Biochemist: The target is a bacterial HMA domain-containing protein.

Target sequence: MKRVIEVEGMCCERCAERAEKKLRLLDGVSGAKANFKKGVIFVETELPDEALSACVTEAGFTVKCIRERRGLFG

Starting minibinder: QSLNAFMKKFDERFFDIVDDFELKKRSAKSPKKIRRARKRFMREIRKLIKDMRKDARRMLKEEKDKEKRREIRRMYRRFMRNIHIKVKAALNAN

Backbone model:
Amino acid sequence: MKRVIEVEGMCCERCAERAEKKLRLLDGVSGAKANFKKGVIFVETELPDEALSACVTEAGFTVKCIRERRGLFG
Amino acid sequence: QSLNAFMKKFDERFFDIVDDFELKKRSAKSPKKIRRARKRFMREIRKLIKDMRKDARRMLKEEKDKEKRREIRRMYRRFMRNIHIKVKAALNAN
């Protein structure tokens, strides 16, 4: 399942890379890509929002919300 | 082949196309490179639409149940509506 994590405190490419690496270390995450200009992280996982939120918070960012990434049929 | 699996396949391709476009825009140092990224993006979108149209026609050819055929047609219309909106949004993003 693809999700969007909206965050604060991710201000540069290095911050984005740190967020990506932290999320990829979680068991069950198959993809993570951060866009610091938009303040979002796209992840592919079946993990619950609580696990994603905890990981991002430990990485030093504030989670604004987590939502499903809307596709072409939604 | 289920309709949900079919939709997931095309969603995943669309997300990959958009993510690639956004990455290339972020790393572009010149207007020429931005124009190339937009051209590639549009080429991949056109190919996605072509493949979707082809696969939807095949599904309709194979499906005999009237209600399931209506569902496939509704899915196709939803795809076409949403892709135009999302492509426009992606092209207008900075």
């Amino acid at each position: 399942m693809k999700r969007v994590i909206e965050v604060e405190g991710m201000c540069c490419e290095r911050c984005a890379e740190r967020a990506e690496k932290k999320l990829r270390l979680l068991d069950g995450v198959s993809g993570a890509k951060a866009n610091f200009k938009k303040g979002v992280i796209f992840v592919e996982t079946e993990l619950p929002d609580e696990a994603l939120s905890a990981c991002v918070t430990e990485a030093g960012f504030t989670v604004k919300c987590i939502r499903e990434r809307r596709g072409l049929f939604g | 082949q289920s309709l949900n699996a079919f939709m997931k396949k095309f969603d995943e391709r669309f997300f990959d196309i958009v993510d690639d476009f956004e990455l290339k825009k972020r790393s572009a140092k010149s207007p020429k490179k931005i124009r190339r990224a937009r051209k590639r993006f549009m080429r991949e979108i056109r190919k996605l639409i072509k493949d979707m149209r082809k696969d939807a026609r095949r599904m309709l050819k194979e499906e005999k149940d009237k209600e399931k055929r209506r569902e496939i047609r509704r899915m196709y219309r939803r795809f076409m509506r949403n892709i135009h909106i999302k492509v426009k949004a992606a092209l207008n993003a900075n």

All structures and effects on binding here are computed, not measured.

The first mutant changes binder Phe15 to Met, Leu23 to Ile, Asp65 to Ser and Ala90 to Ile. Phe15 lies against target Lys2, Arg69, Arg70 and Gly71, Leu23 grazes target Lys33, and the others make no lasting contact. What happens?

Structural biologist: It is a better predicted binder and becomes the best design so far. The pose shifts: Met15 keeps target Arg69 through Gly71, Ile23 meets target Val40, and binder Asp16 and Asp19 gain salt bridges to target Arg69 and Arg67, respectively. Those pairings may help, but no single mutation can be credited.

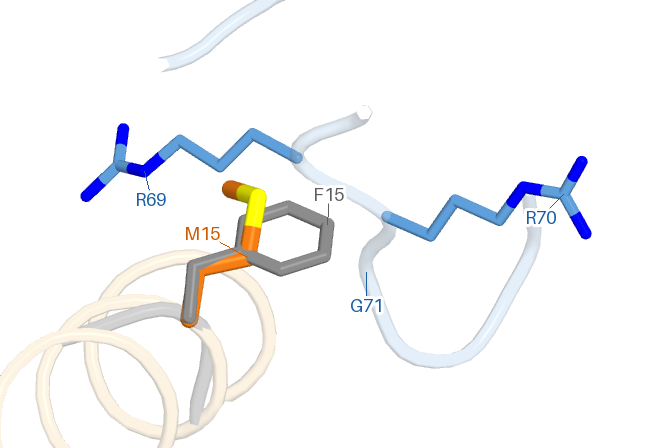
Phe15 to Met, with the old side chain gray, the new one orange, and target Arg69, Arg70 and Gly71 blue. Throughout, dashed lines are the polar contacts of just the one model drawn; only those that persist from model to model count as bonds in the text.

Biochemist: Building on that, what about Glu22 to Arg, Arg26 to Phe and Phe79 to Trp? On the target, Glu22 touches Arg67, Arg26 pairs with Glu6 and touches Cys65, and Phe79 contacts Leu72 and Phe73.

Structural biologist: It scores far below the best design so far, with no reliable placement. Losing a salt bridge and putting positive charge beside target Arg67 could both hurt.

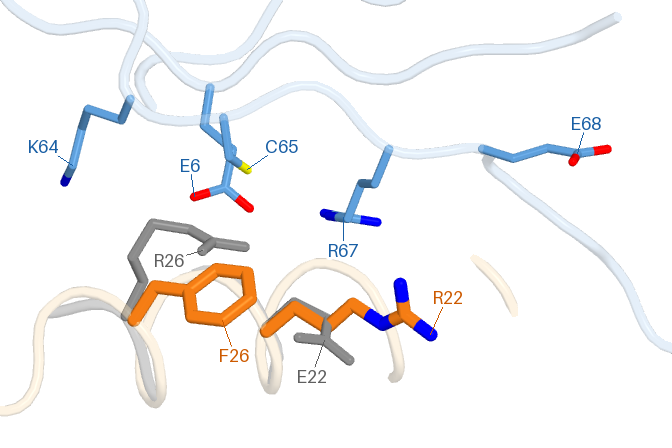
Arg26 to Phe and Glu22 to Arg, near target Glu6, Cys65 and Arg67.

Biochemist: And binder Phe14 to Asp, Arg78 to Leu and Phe79 to Val? Between them, the originals cover target Gly71, Leu72 and Phe73.

Structural biologist: These are predicted to impair binding. The pose is uncertain, but a carboxylate and a small valine probably cover that greasy loop less well than two rings.

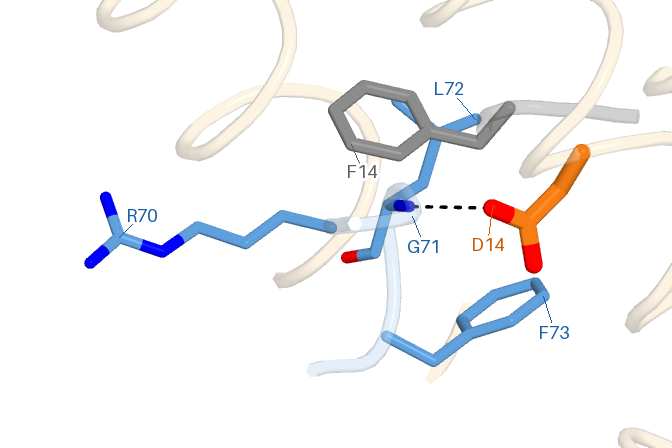
Phe14 to Asp, near target Gly71, Leu72 and Phe73.

Biochemist: How about Asp19 to Phe, Glu22 to Trp and Arg78 to Leu? Asp19 bridges target Arg67 and Arg69, while Glu22 and Arg78 touch target Arg67 and Phe73, respectively.

Structural biologist: That makes a poorer predicted binder. On the target, Phe19 reaches Val4 and Val40, Trp22 meets Glu6 and Arg67, and Leu78 keeps Phe73. The new packing apparently cannot repay the lost salt bridges and contacts elsewhere.

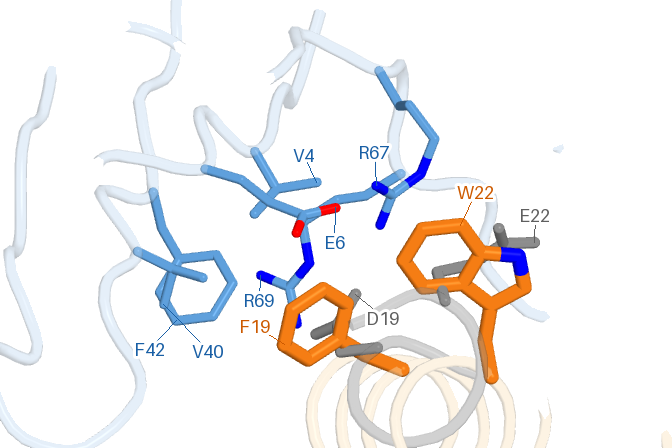
Asp19 to Phe and Glu22 to Trp, near target Val4, Glu6, Val40 and Arg67.

Biochemist: What if only binder Glu22, resting against target Arg67, changes to Leu?

Structural biologist: This is predicted to improve binding, and is kept. Leu22 touches the same arginine, so the contacts alone don't explain it. Perhaps leucine suits the arginine's hydrocarbon stem.

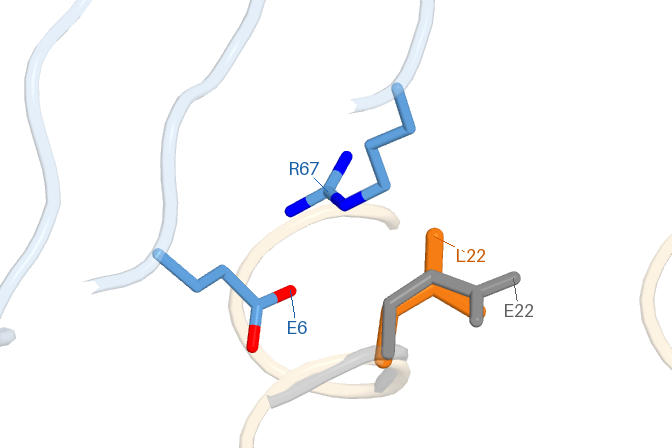
Glu22 to Leu, beside target Glu6 and Arg67.

Biochemist: Next come Asp19 to Asn, Arg78 to Glu and Ile83 to Trp. Asp19 holds the two target arginines, Arg78 now just brushes target Phe73, and Ile83 contacts target Leu72.

Structural biologist: The mutant is expected to be a much weaker binder, and its position is unresolved. Neutral asparagine cannot form salt bridges, and tryptophan may crowd the target loop.

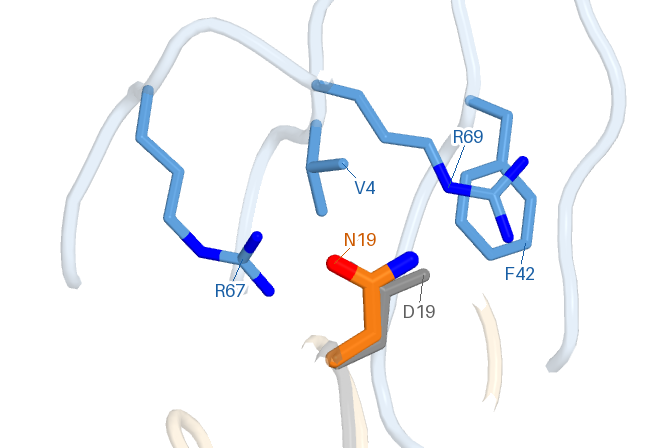
Asp19 to Asn, near target Arg67 and Arg69.

Biochemist: What about returning binder Ile23, which sits on target Val40, to Leu?

Structural biologist: It scores below the best design so far, so Ile23 stays. Leu23 touches target Glu6 and Lys38 as well as Val40, while binder Arg26 loses target Lys64. Side-chain shape seems to matter more here than having extra neighbours.

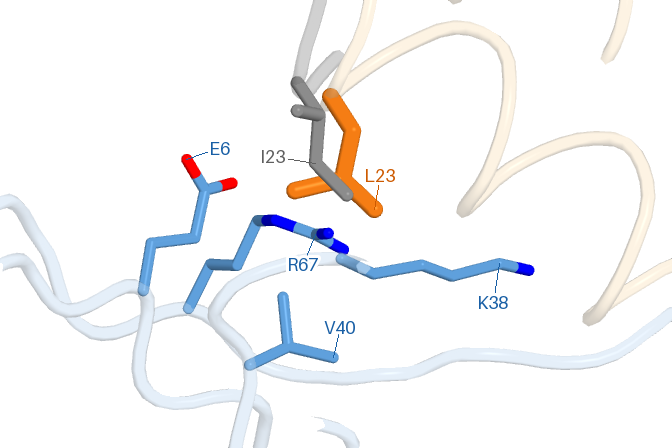
Ile23 to Leu, beside target Glu6, Lys38 and Val40.

Biochemist: Take Met15 to His, Asp16 to Trp, Arg78 to Trp and Phe79 to Val. On the target, Met15 lines Arg69 through Gly71, Asp16 pairs with Arg69, Arg78 skims Phe73, and Phe79 covers Leu72 and Phe73.

Structural biologist: It is a far poorer predicted binder, without a dependable pose. A lost salt bridge and disturbed loop packing are plausible causes, though the mutations cannot be separated.

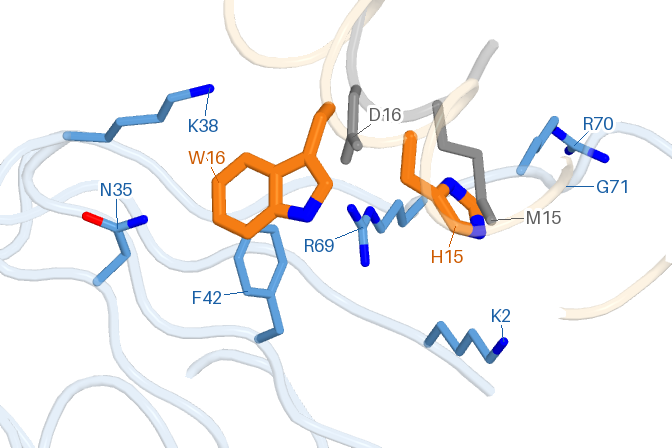
Met15 to His and Asp16 to Trp, near target Arg69, Arg70 and Gly71.

Biochemist: And binder Phe14 to Ile, Met15 to Ile, Phe79 to Ala and Ile83 to Val? The originals surround the target loop from Arg69 to Phe73.

Structural biologist: Together they are predicted to impair binding severely. No clear arrangement emerges. All remain hydrophobic, which suggests the loop also needs enough bulk and reach.

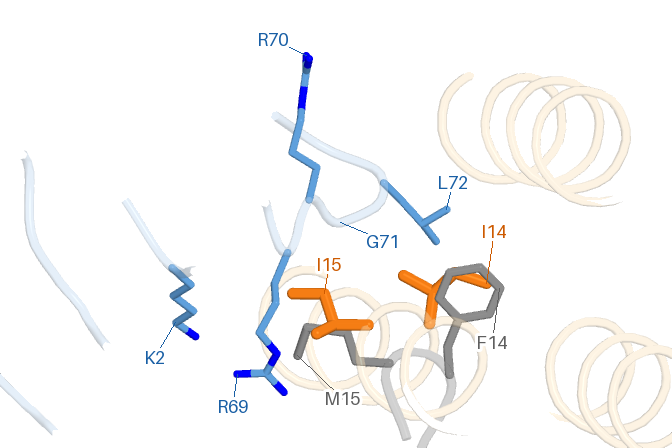
Met15 to Ile and Phe14 to Ile, along target Arg69 through Leu72.

Biochemist: What of Glu12 to Trp, Phe14 to Leu and Leu22 to Gln? On the target, Glu12 hardly reaches Arg69, Phe14 contacts Gly71 and Leu72, and Leu22 meets Arg67.

Structural biologist: This scores far below the best design so far and cannot be placed reliably. Poorer packing at binder positions 14 and 22 might contribute, as might the bulky tryptophan.

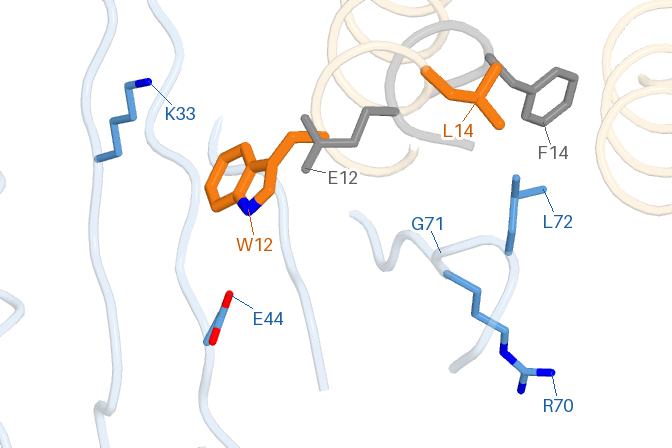
Phe14 to Leu and Glu12 to Trp, with target Glu44, Gly71 and Leu72.

Biochemist: Now Asp19 to Asn, Arg26 to Leu and Phe79 to Pro. Asp19 pairs with target Arg67 and Arg69, Arg26 with target Glu6, and Phe79 rests on target Leu72 and Phe73.

Structural biologist: A much weaker binder is expected, with no trustworthy pose. Those salt bridges become impossible, and proline probably distorts the binder's third helix.

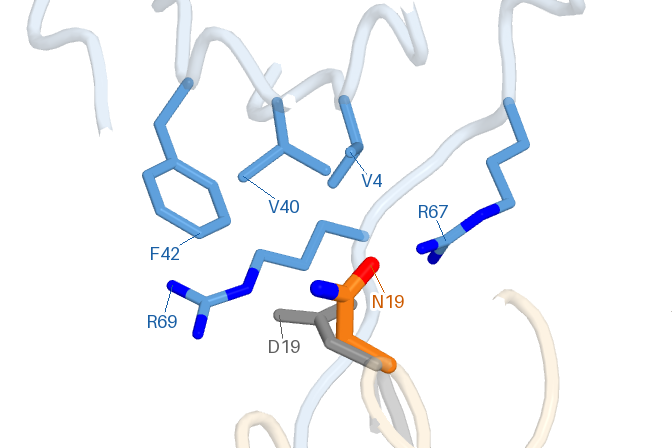
Asp19 to Asn, with target Val40, Arg67 and Arg69.

Biochemist: How do Asp19 to Tyr and Ser27 to Thr fare? Asp19 has its arginine partners, and Ser27 lightly touches target Lys64.

Structural biologist: They give a far poorer predicted binder. The geometry is uncertain, but removing the charge between the target arginines is again a likely cause.

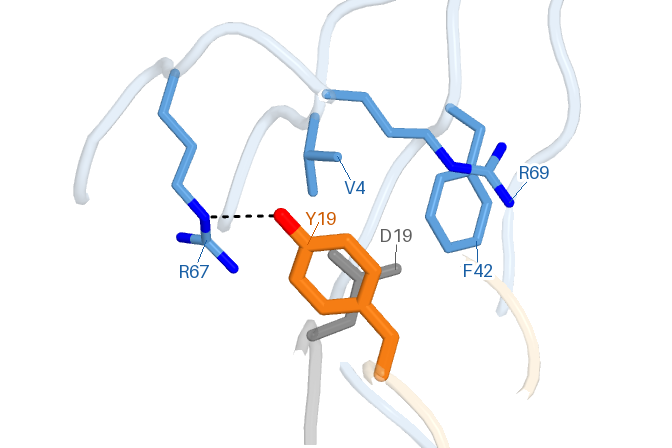
Asp19 to Tyr, near target Phe42, Arg67 and Arg69.

Biochemist: And Asp11 to Asn with Asp19 to Phe? Asp11 hydrogen-bonds to the backbone of target Leu72 and touches Gly71 and Phe73 on either side; Asp19 bridges the same arginines.

Structural biologist: The pair scores far below the best design so far, with no settled pose. Suspicion falls on losing binder Asp19, though that mutation is not isolated.

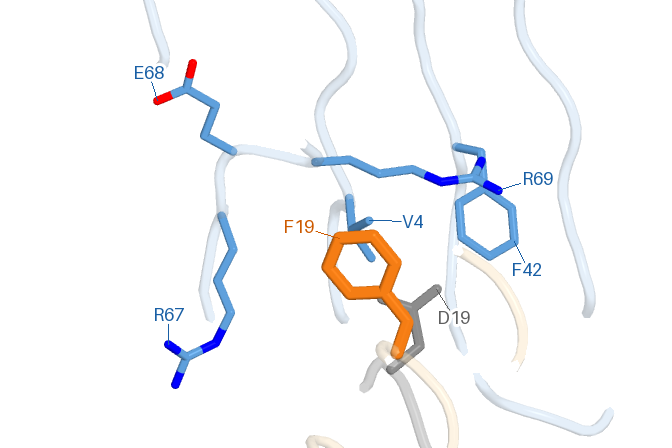
Asp19 to Phe, near target Val4, Arg67 and Arg69.

Biochemist: What about Phe79 to Met and Lys86 to Met? Phe79 contacts target Leu72 and Phe73, and Lys86 target Gly71 and Leu72.

Structural biologist: This is a far better predicted binder, and both mutations carry forward. The methionines keep those contacts and Met86 adds target Arg70, although binder Asp11 and Phe14 lose target Gly71. Flexible, nonpolar chains may mould better to the loop; either or both could be responsible.

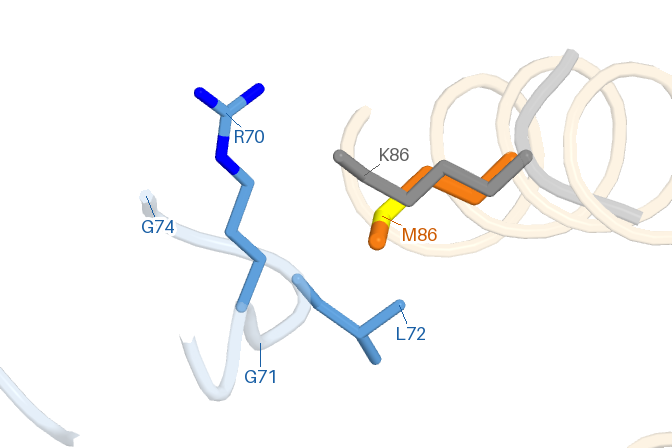
Lys86 to Met, beside target Arg70, Gly71 and Leu72.

Biochemist: Then Asp11 to Tyr, Leu22 to Ile and Ile83 to Gln? On the target, Asp11 engages the Leu72 backbone and Phe73, Leu22 touches Arg67, and Ile83 meets Leu72.

Structural biologist: They are predicted to impair binding sharply, leaving the placement in doubt. Tyrosine may break the backbone hydrogen bond, and polar glutamine may suit target Leu72 poorly.

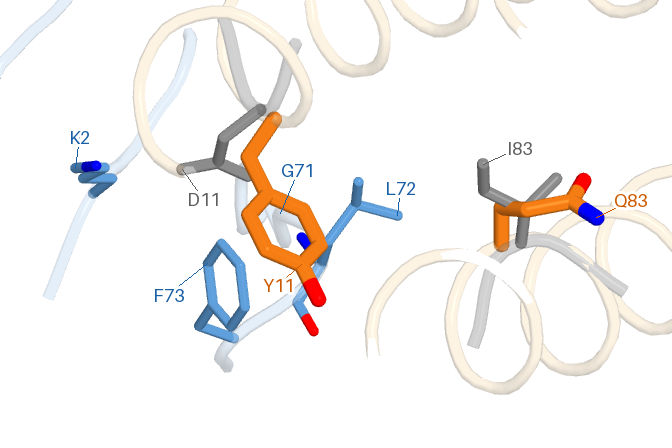
Asp11 to Tyr and Ile83 to Gln, near target Gly71, Leu72 and Phe73.

Biochemist: And binder Asp11 to Asn, Lys24 to Ala and Lys33 to Glu? Asp11 has those same contacts, and neither lysine touches the target consistently.

Structural biologist: The mutant scores above the best design so far and replaces it. Asn11 retains the hydrogen bond and target Phe73, so a charge seems unnecessary there. The contacts don't explain the gain.

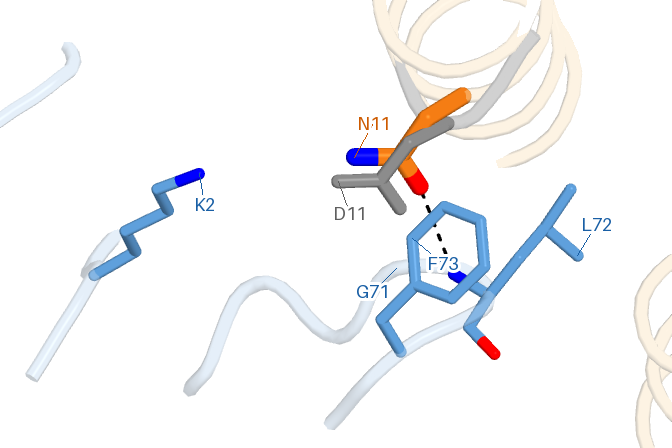
Asp11 to Asn, beside target Leu72 and Phe73.

Biochemist: Which design is best overall?

Structural biologist: That one, a far better predicted binder than the start. It carries Asn11, Met15, Leu22, Ile23, Ala24, Glu33, Ser65, Met79, Met86 and Ile90.

Its sequence is: QSLNAFMKKFNERFMDIVDDFLIAKRSAKSPKEIRRARKRFMREIRKLIKDMRKDARRMLKEEKSKEKRREIRRMYRRMMRNIHIMVKAILNAN

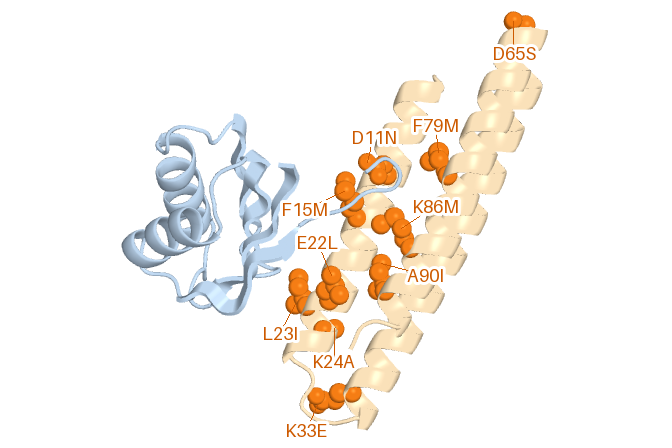
The final complex, with the target pale blue, the binder pale orange and side chains that differ from the start as orange spheres.

Biochemist: So what does this target want from a binder?

Structural biologist: The predictions favor a nonpolar cradle for the target loop from Arg69 to Phe73, built from binder Met7, Phe14, Met15, Met75, Met79, Ile83 and Met86. Binder Asn11 and Asn82 add hydrogen bonds to the backbone of target Leu72.

Alongside, they favor complementary charges: binder Asp19 between target Arg67 and Arg69, binder Glu12 and Asp16 at target Arg69, binder Asp20 at target Lys38, and binder Arg26 at target Glu6. Single mutations support leucine over glutamate at binder position 22 and isoleucine over leucine at 23.

They disfavor replacing binder Asp19, shrinking the cradle's side chains or making them polar, and putting proline in a helix, although those warnings all rest on mutants with several changes at once.